User: The target is lysozyme from Edaphobacter paludis: MQQQSELEPTTHPPSGEAPASAFSYSDKGLALTKRFEGLRLAAYQDQSGIWTIGYGHTGPDVHQGLTITIAQADALLRSDTTRAAACVHRAVTTDIRQCHFDALVDFVFNLGCSRLIDSTLLRHVNAGEFELAAQQFLLWDHAGAAVVPGLLVRRQAEMAIFLSA
The starting design is an 81-residue minibinder: MSVNLRALVEREEAPAALVVLLLYVIRRGFIYSEVTIGKEGDRWYIEARGERIELSPSNFPERRRDAFRRVLEYVDAYLRR
Where do they meet?

Advisor: On a mostly helical target surface running from E131 to L163. The binder's second helix lies against Q135, L138, Q156 and M159, the following loop reaches L152, and its first helix meets L139 and D141. All structures and binding effects here are computed, not measured. Each mutant is compared with the baseline, the best design so far.

User: Binder loop residue A14 grazes target L132 and Q135, while Y32 packs against L138 and L152 and hydrogen-bonds to Q156 and the L138 backbone. Does A14L/Y32W gain or lose affinity?

Advisor: It loses much predicted affinity, and no reliable pose emerges. Both side chains grow, but the contacts cannot say which matters.

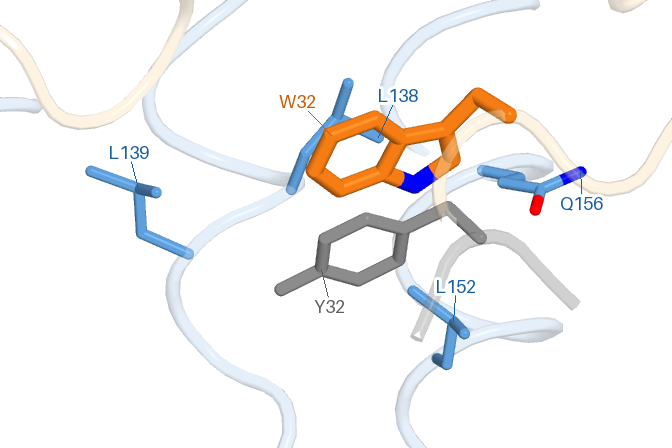
Binder substitution Y32W near target L138, L152 and Q156, with the old side chain gray, the new one orange and target residues blue. Here and below, any dashes link polar atoms that lie close in one sampled model; some don't hold up in repeat predictions, and the text doesn't count them.

User: On the binder's second helix, A17 brushes target E131 and L18 rests on Q135; the loop backbone at F30 hydrogen-bonds to Q156. Does A17L/L18M/F30R improve complementarity?

Advisor: No, predicted binding worsens sharply. Without a dependable pose, the cause is unclear.

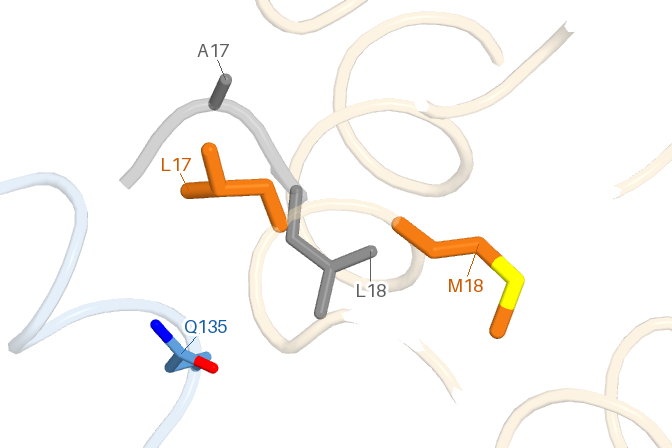
L18M and A17L beside target Q135.

User: Along that helix, A16 touches target L132, V19 nestles among E131, Q135, M159 and L163, and I26 meets Q156. Estimate the effect of A16H/V19Y/I26H.

Advisor: It likely impairs binding severely, leaving the placement uncertain. Three rings may crowd the helix's contact face.

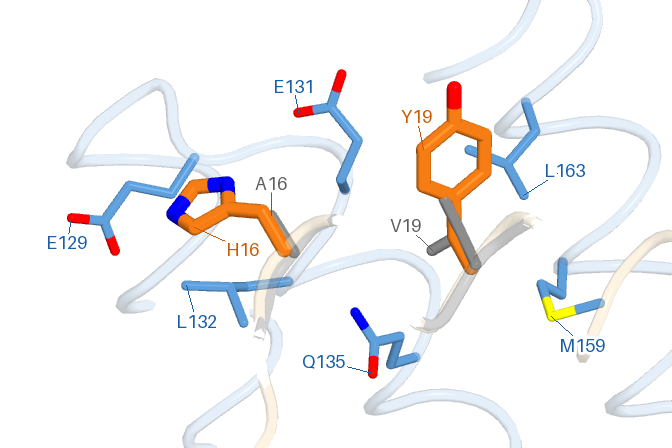
V19Y and A16H near target E131, L132, Q135 and L163.

User: Binder R6 forms a salt bridge with target D141, I26 contacts Q156, and loop residue S33 skims L152. How should R6M/I26R/S33D rank?

Advisor: Far below the baseline in predicted binding, with no trustworthy pose. Methionine cannot keep the salt bridge, though the two new charges could also contribute.

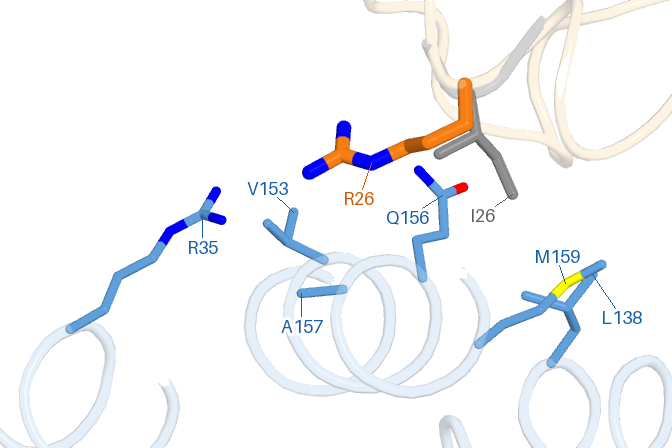
I26R laid onto the baseline's pose, near target V153, Q156 and M159.

User: Binder L18 leans on target Q135, and Y32's bonds reach L138 and Q156. Which binds more strongly, L18Q/Y32F or the baseline?

Advisor: The baseline, by a wide predicted margin. Q18 now just grazes Q156, F32 packs against Q135 and M159 with a backbone hydrogen bond to Q135, and binder L23 leaves L163. These changed partners suggest the binder has shifted across the site.

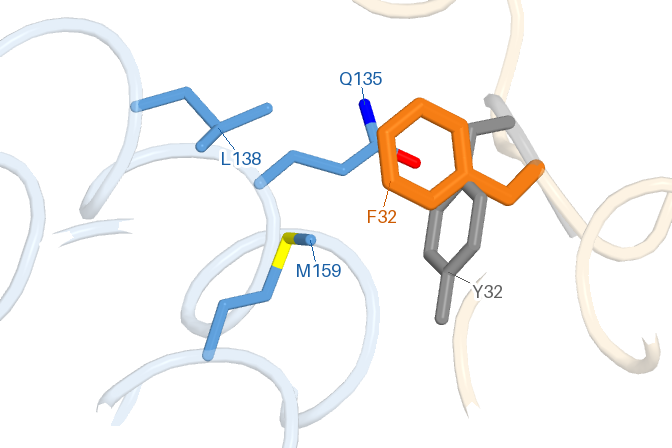
Y32F near target Q135, L138 and M159, with the baseline laid onto the mutant's pose.

User: Binder A16, I26 and Y32 cover target L132, Q156 and the L138–L152 patch, respectively. Does A16Y/I26W/Y32S gain or lose affinity?

Advisor: Predicted affinity drops steeply, and the pose is unresolved. Serine gives up the ring that covered those leucines, while the new aromatics may crowd the helix.

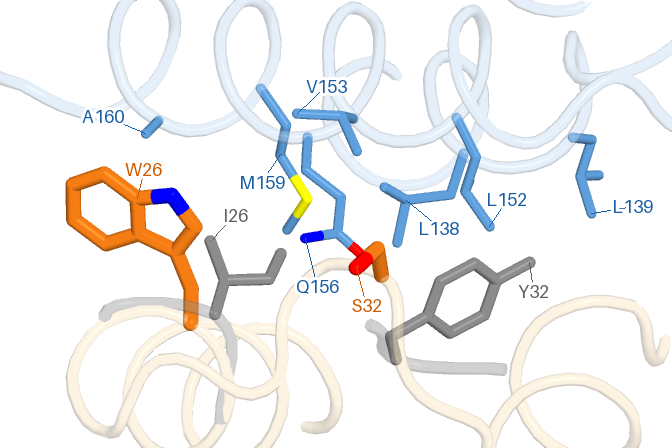
Y32S and I26W laid onto the baseline's pose, near target L138, L152 and Q156.

User: Binder L22, mid-helix, sits against target Q135, L138 and M159; F30 bonds to Q156 and S33 skims L152. Does L22Y/F30H/S33N improve the fit?

Advisor: No, modelled binding is much worse, with no convincing placement. Tyrosine may be too large and polar for leucine's spot, but it is not tested alone.

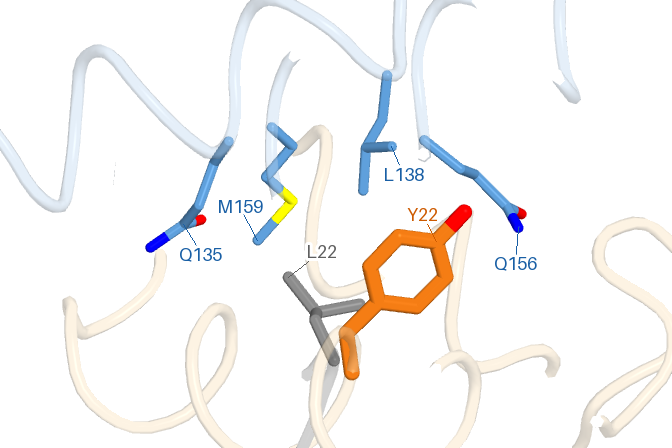
L22Y laid onto the baseline's pose, near target Q135, L138 and M159.

User: A16R/I26K replaces the binder's helix contacts with target L132 and Q156. What is your estimate?

Advisor: It likely impairs binding greatly, and no pose is dependable. Long, charged side chains may be costly to bury here.

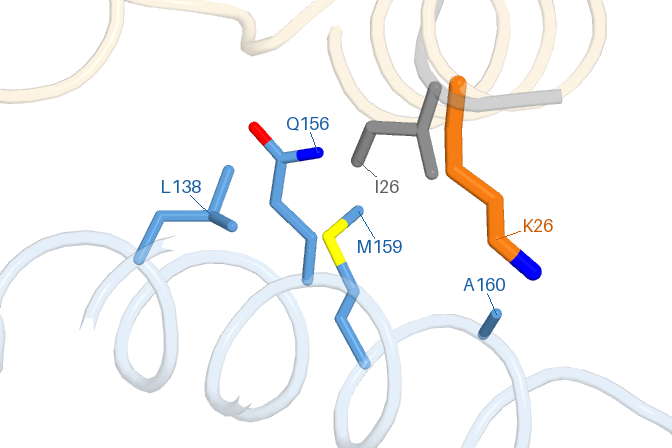
I26K laid onto the baseline's pose, near target L138, Q156 and M159.

User: Binder A14 grazes target L132 and Q135, L18 touches Q135, and I26 touches Q156. Where does A14T/L18R/I26V rank?

Advisor: Below the baseline in predicted binding. T14 makes no lasting contact, R18 adds a hydrogen bond to Q135, and V26 touches Q156 and M159. However, binder P15 and L22 lose Q135, and V19 loses M159, which may outweigh the new bond.

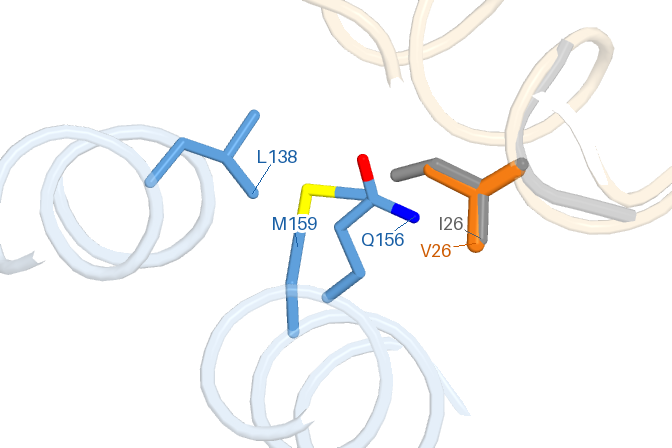
I26V near target L138, Q156 and M159.

User: Binder loop residue I31 rests on target L152; R64, in the third helix, has no stable contact. Which is stronger, I31D/R64H or the baseline?

Advisor: Neither; predictions look about equivalent, so the baseline stays. D31 still touches L152 and H64 stays clear of the target, suggesting position 31 need not be hydrophobic.

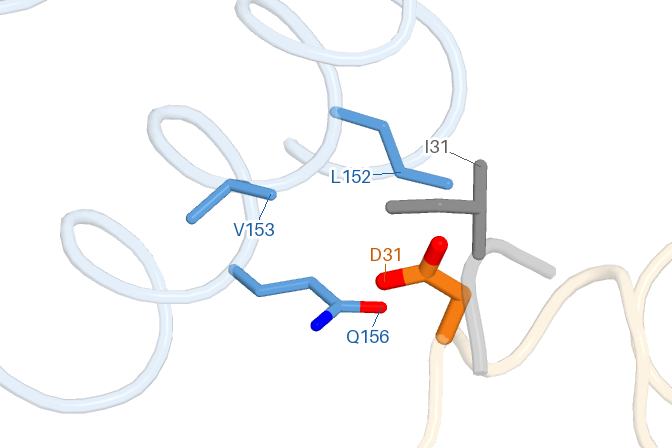
I31D near target L152, V153 and Q156.

User: Binder A16 contacts target L132, I26 contacts Q156, and Y32 bonds to the L138 backbone. Does A16L/I26L/Y32F gain or lose affinity?

Advisor: It loses heavily in the predictions, with no settled pose. Phenylalanine lacks tyrosine's hydroxyl and both leucines reshape the helix face, so staying hydrophobic seems insufficient.

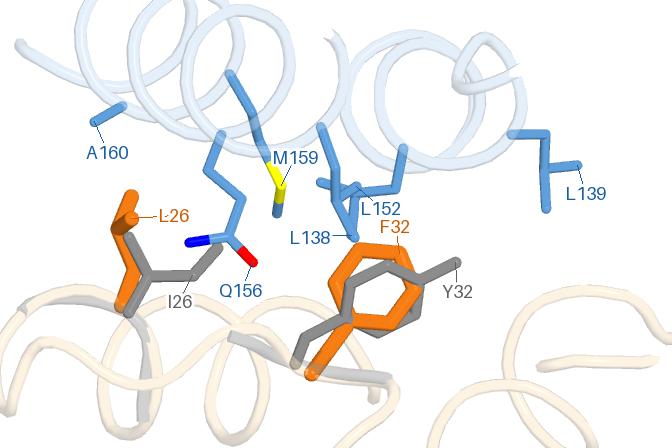
Y32F and I26L laid onto the baseline's pose, near target L138, L152 and Q156.

User: Binder I26 packs against target Q156, the F30 and Y32 backbones bond to it, and Y32 also holds L138 and L152. Does I26T/F30Y/Y32W improve complementarity?

Advisor: Yes, predicted binding improves, and this becomes the baseline. T26 hydrogen-bonds to Q156, and both backbone bonds survive. W32 packs against L138 and Q156, giving up L152 and the bond to L138, while binder V19 loses M159. Threonine's small polar side chain plausibly suits the glutamine's amide, though the three substitutions cannot be separated. The earlier Y32W loss evidently depended on its context.

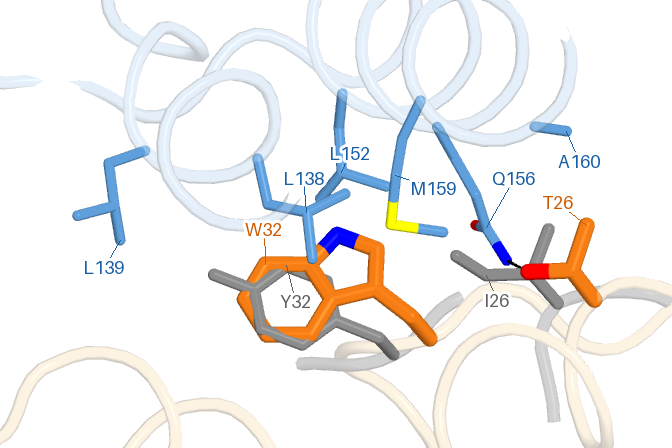
Y32W and I26T near target L138, L152 and Q156.

User: Binder A16 touches target L132, W32 lies against L138 and Q156, and third-helix V71 has no regular contact. Estimate the effect of A16E/W32F/V71L.

Advisor: It likely maintains binding and is not carried forward. E16 touches L132 and E131, bringing like charges together, and L71 stays off the interface. F32 keeps tryptophan's contacts and adds L152, while binder L23 gains packing with A160 and T26 with Q156. Extra packing may offset the repulsion.

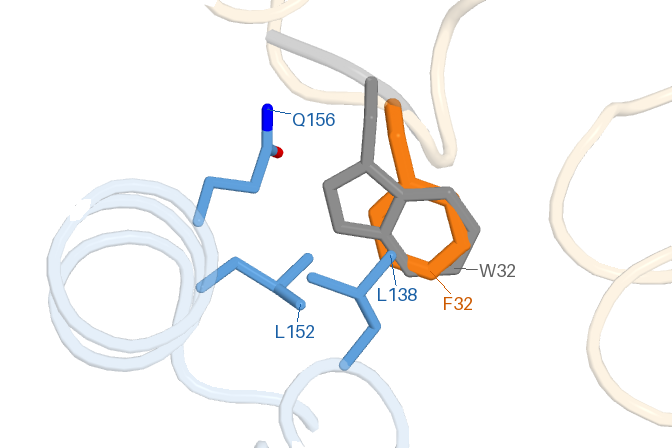
W32F near target L138, L152 and Q156.

User: Neither Y24, in the binder's second helix, nor R63, in its third, consistently touches the target. How should Y24F/R63E rank?

Advisor: Above the baseline in predicted binding, so both substitutions are kept. Neither new residue makes steady contact, so the interface does not explain the gain. An effect on the binder's fold or overall charge is possible.

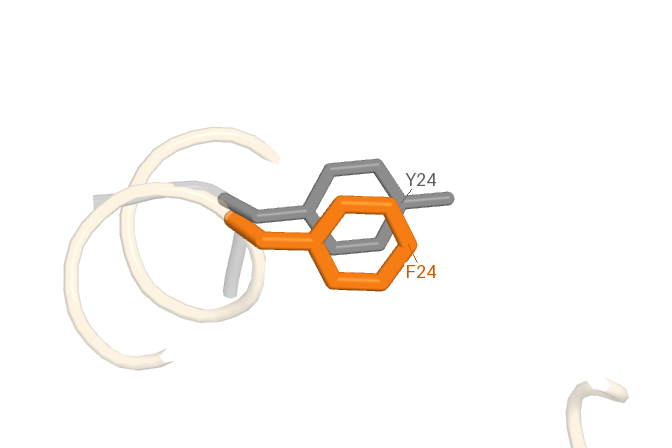
Y24F, with no target residue close enough to draw.

User: Binder R6 pairs with target D141, A14 grazes L132 and Q135, and V19 sits among E131, Q135 and L163. Which is stronger, R6A/A14N/V19L or the baseline?

Advisor: The baseline is predicted to be far stronger, and the mutant has no reliable pose. Alanine removes the salt bridge and leucine may overfill valine's space; either could matter, as could N14.

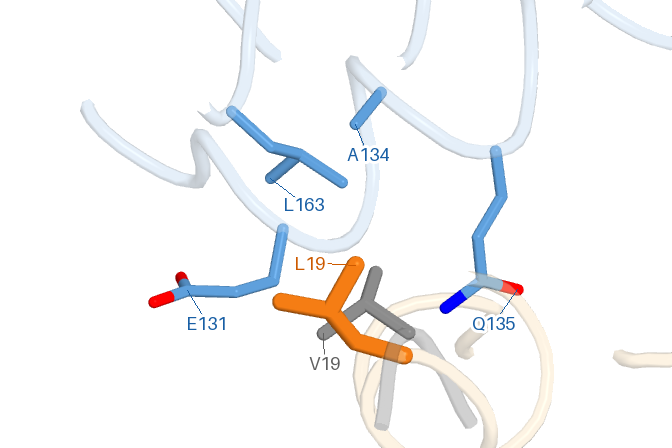
V19L laid onto the baseline's pose, near target E131, Q135 and L163.

User: Which design comes out best, and what does this target want?

Advisor: The best carries Y24F/I26T/F30Y/Y32W/R63E: MSVNLRALVEREEAPAALVVLLLFVTRRGYIWSEVTIGKEGDRWYIEARGERIELSPSNFPEERRDAFRRVLEYVDAYLRR

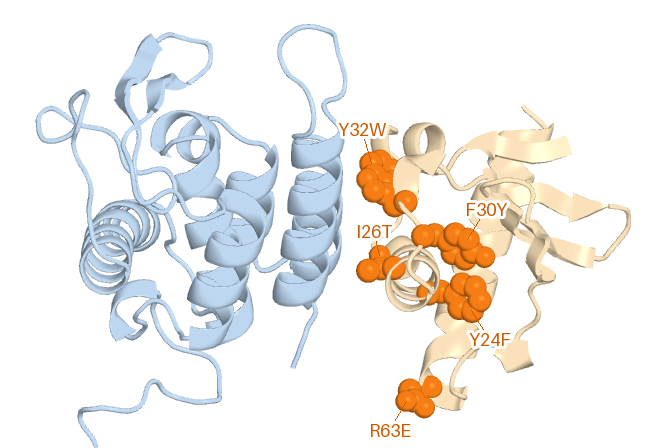
The final complex, with the target pale blue, the binder pale orange and the changed side chains as orange spheres.

Its modelled interface is confident, and its predicted binding is far better than the start's.

The predictions favor surrounding target Q156 with hydrogen bonds, from threonine at binder position 26 and the backbone at 30 and 32, with an aromatic ring at 32 against L138. They favor keeping the binder's aliphatic L18, V19, L22 and L23 across target Q135, L138, M159 and L163, supported by P15's backbone bond to Q135, V9 against L139 and R6's salt bridge with D141. Binder position 31 appears tolerant.

They argue against bulky or positively charged residues at 26, larger ones at 19 or 22, serine at 32, and replacing R6 or L18. Each of those substitutions comes with others, so these cautions remain inferences.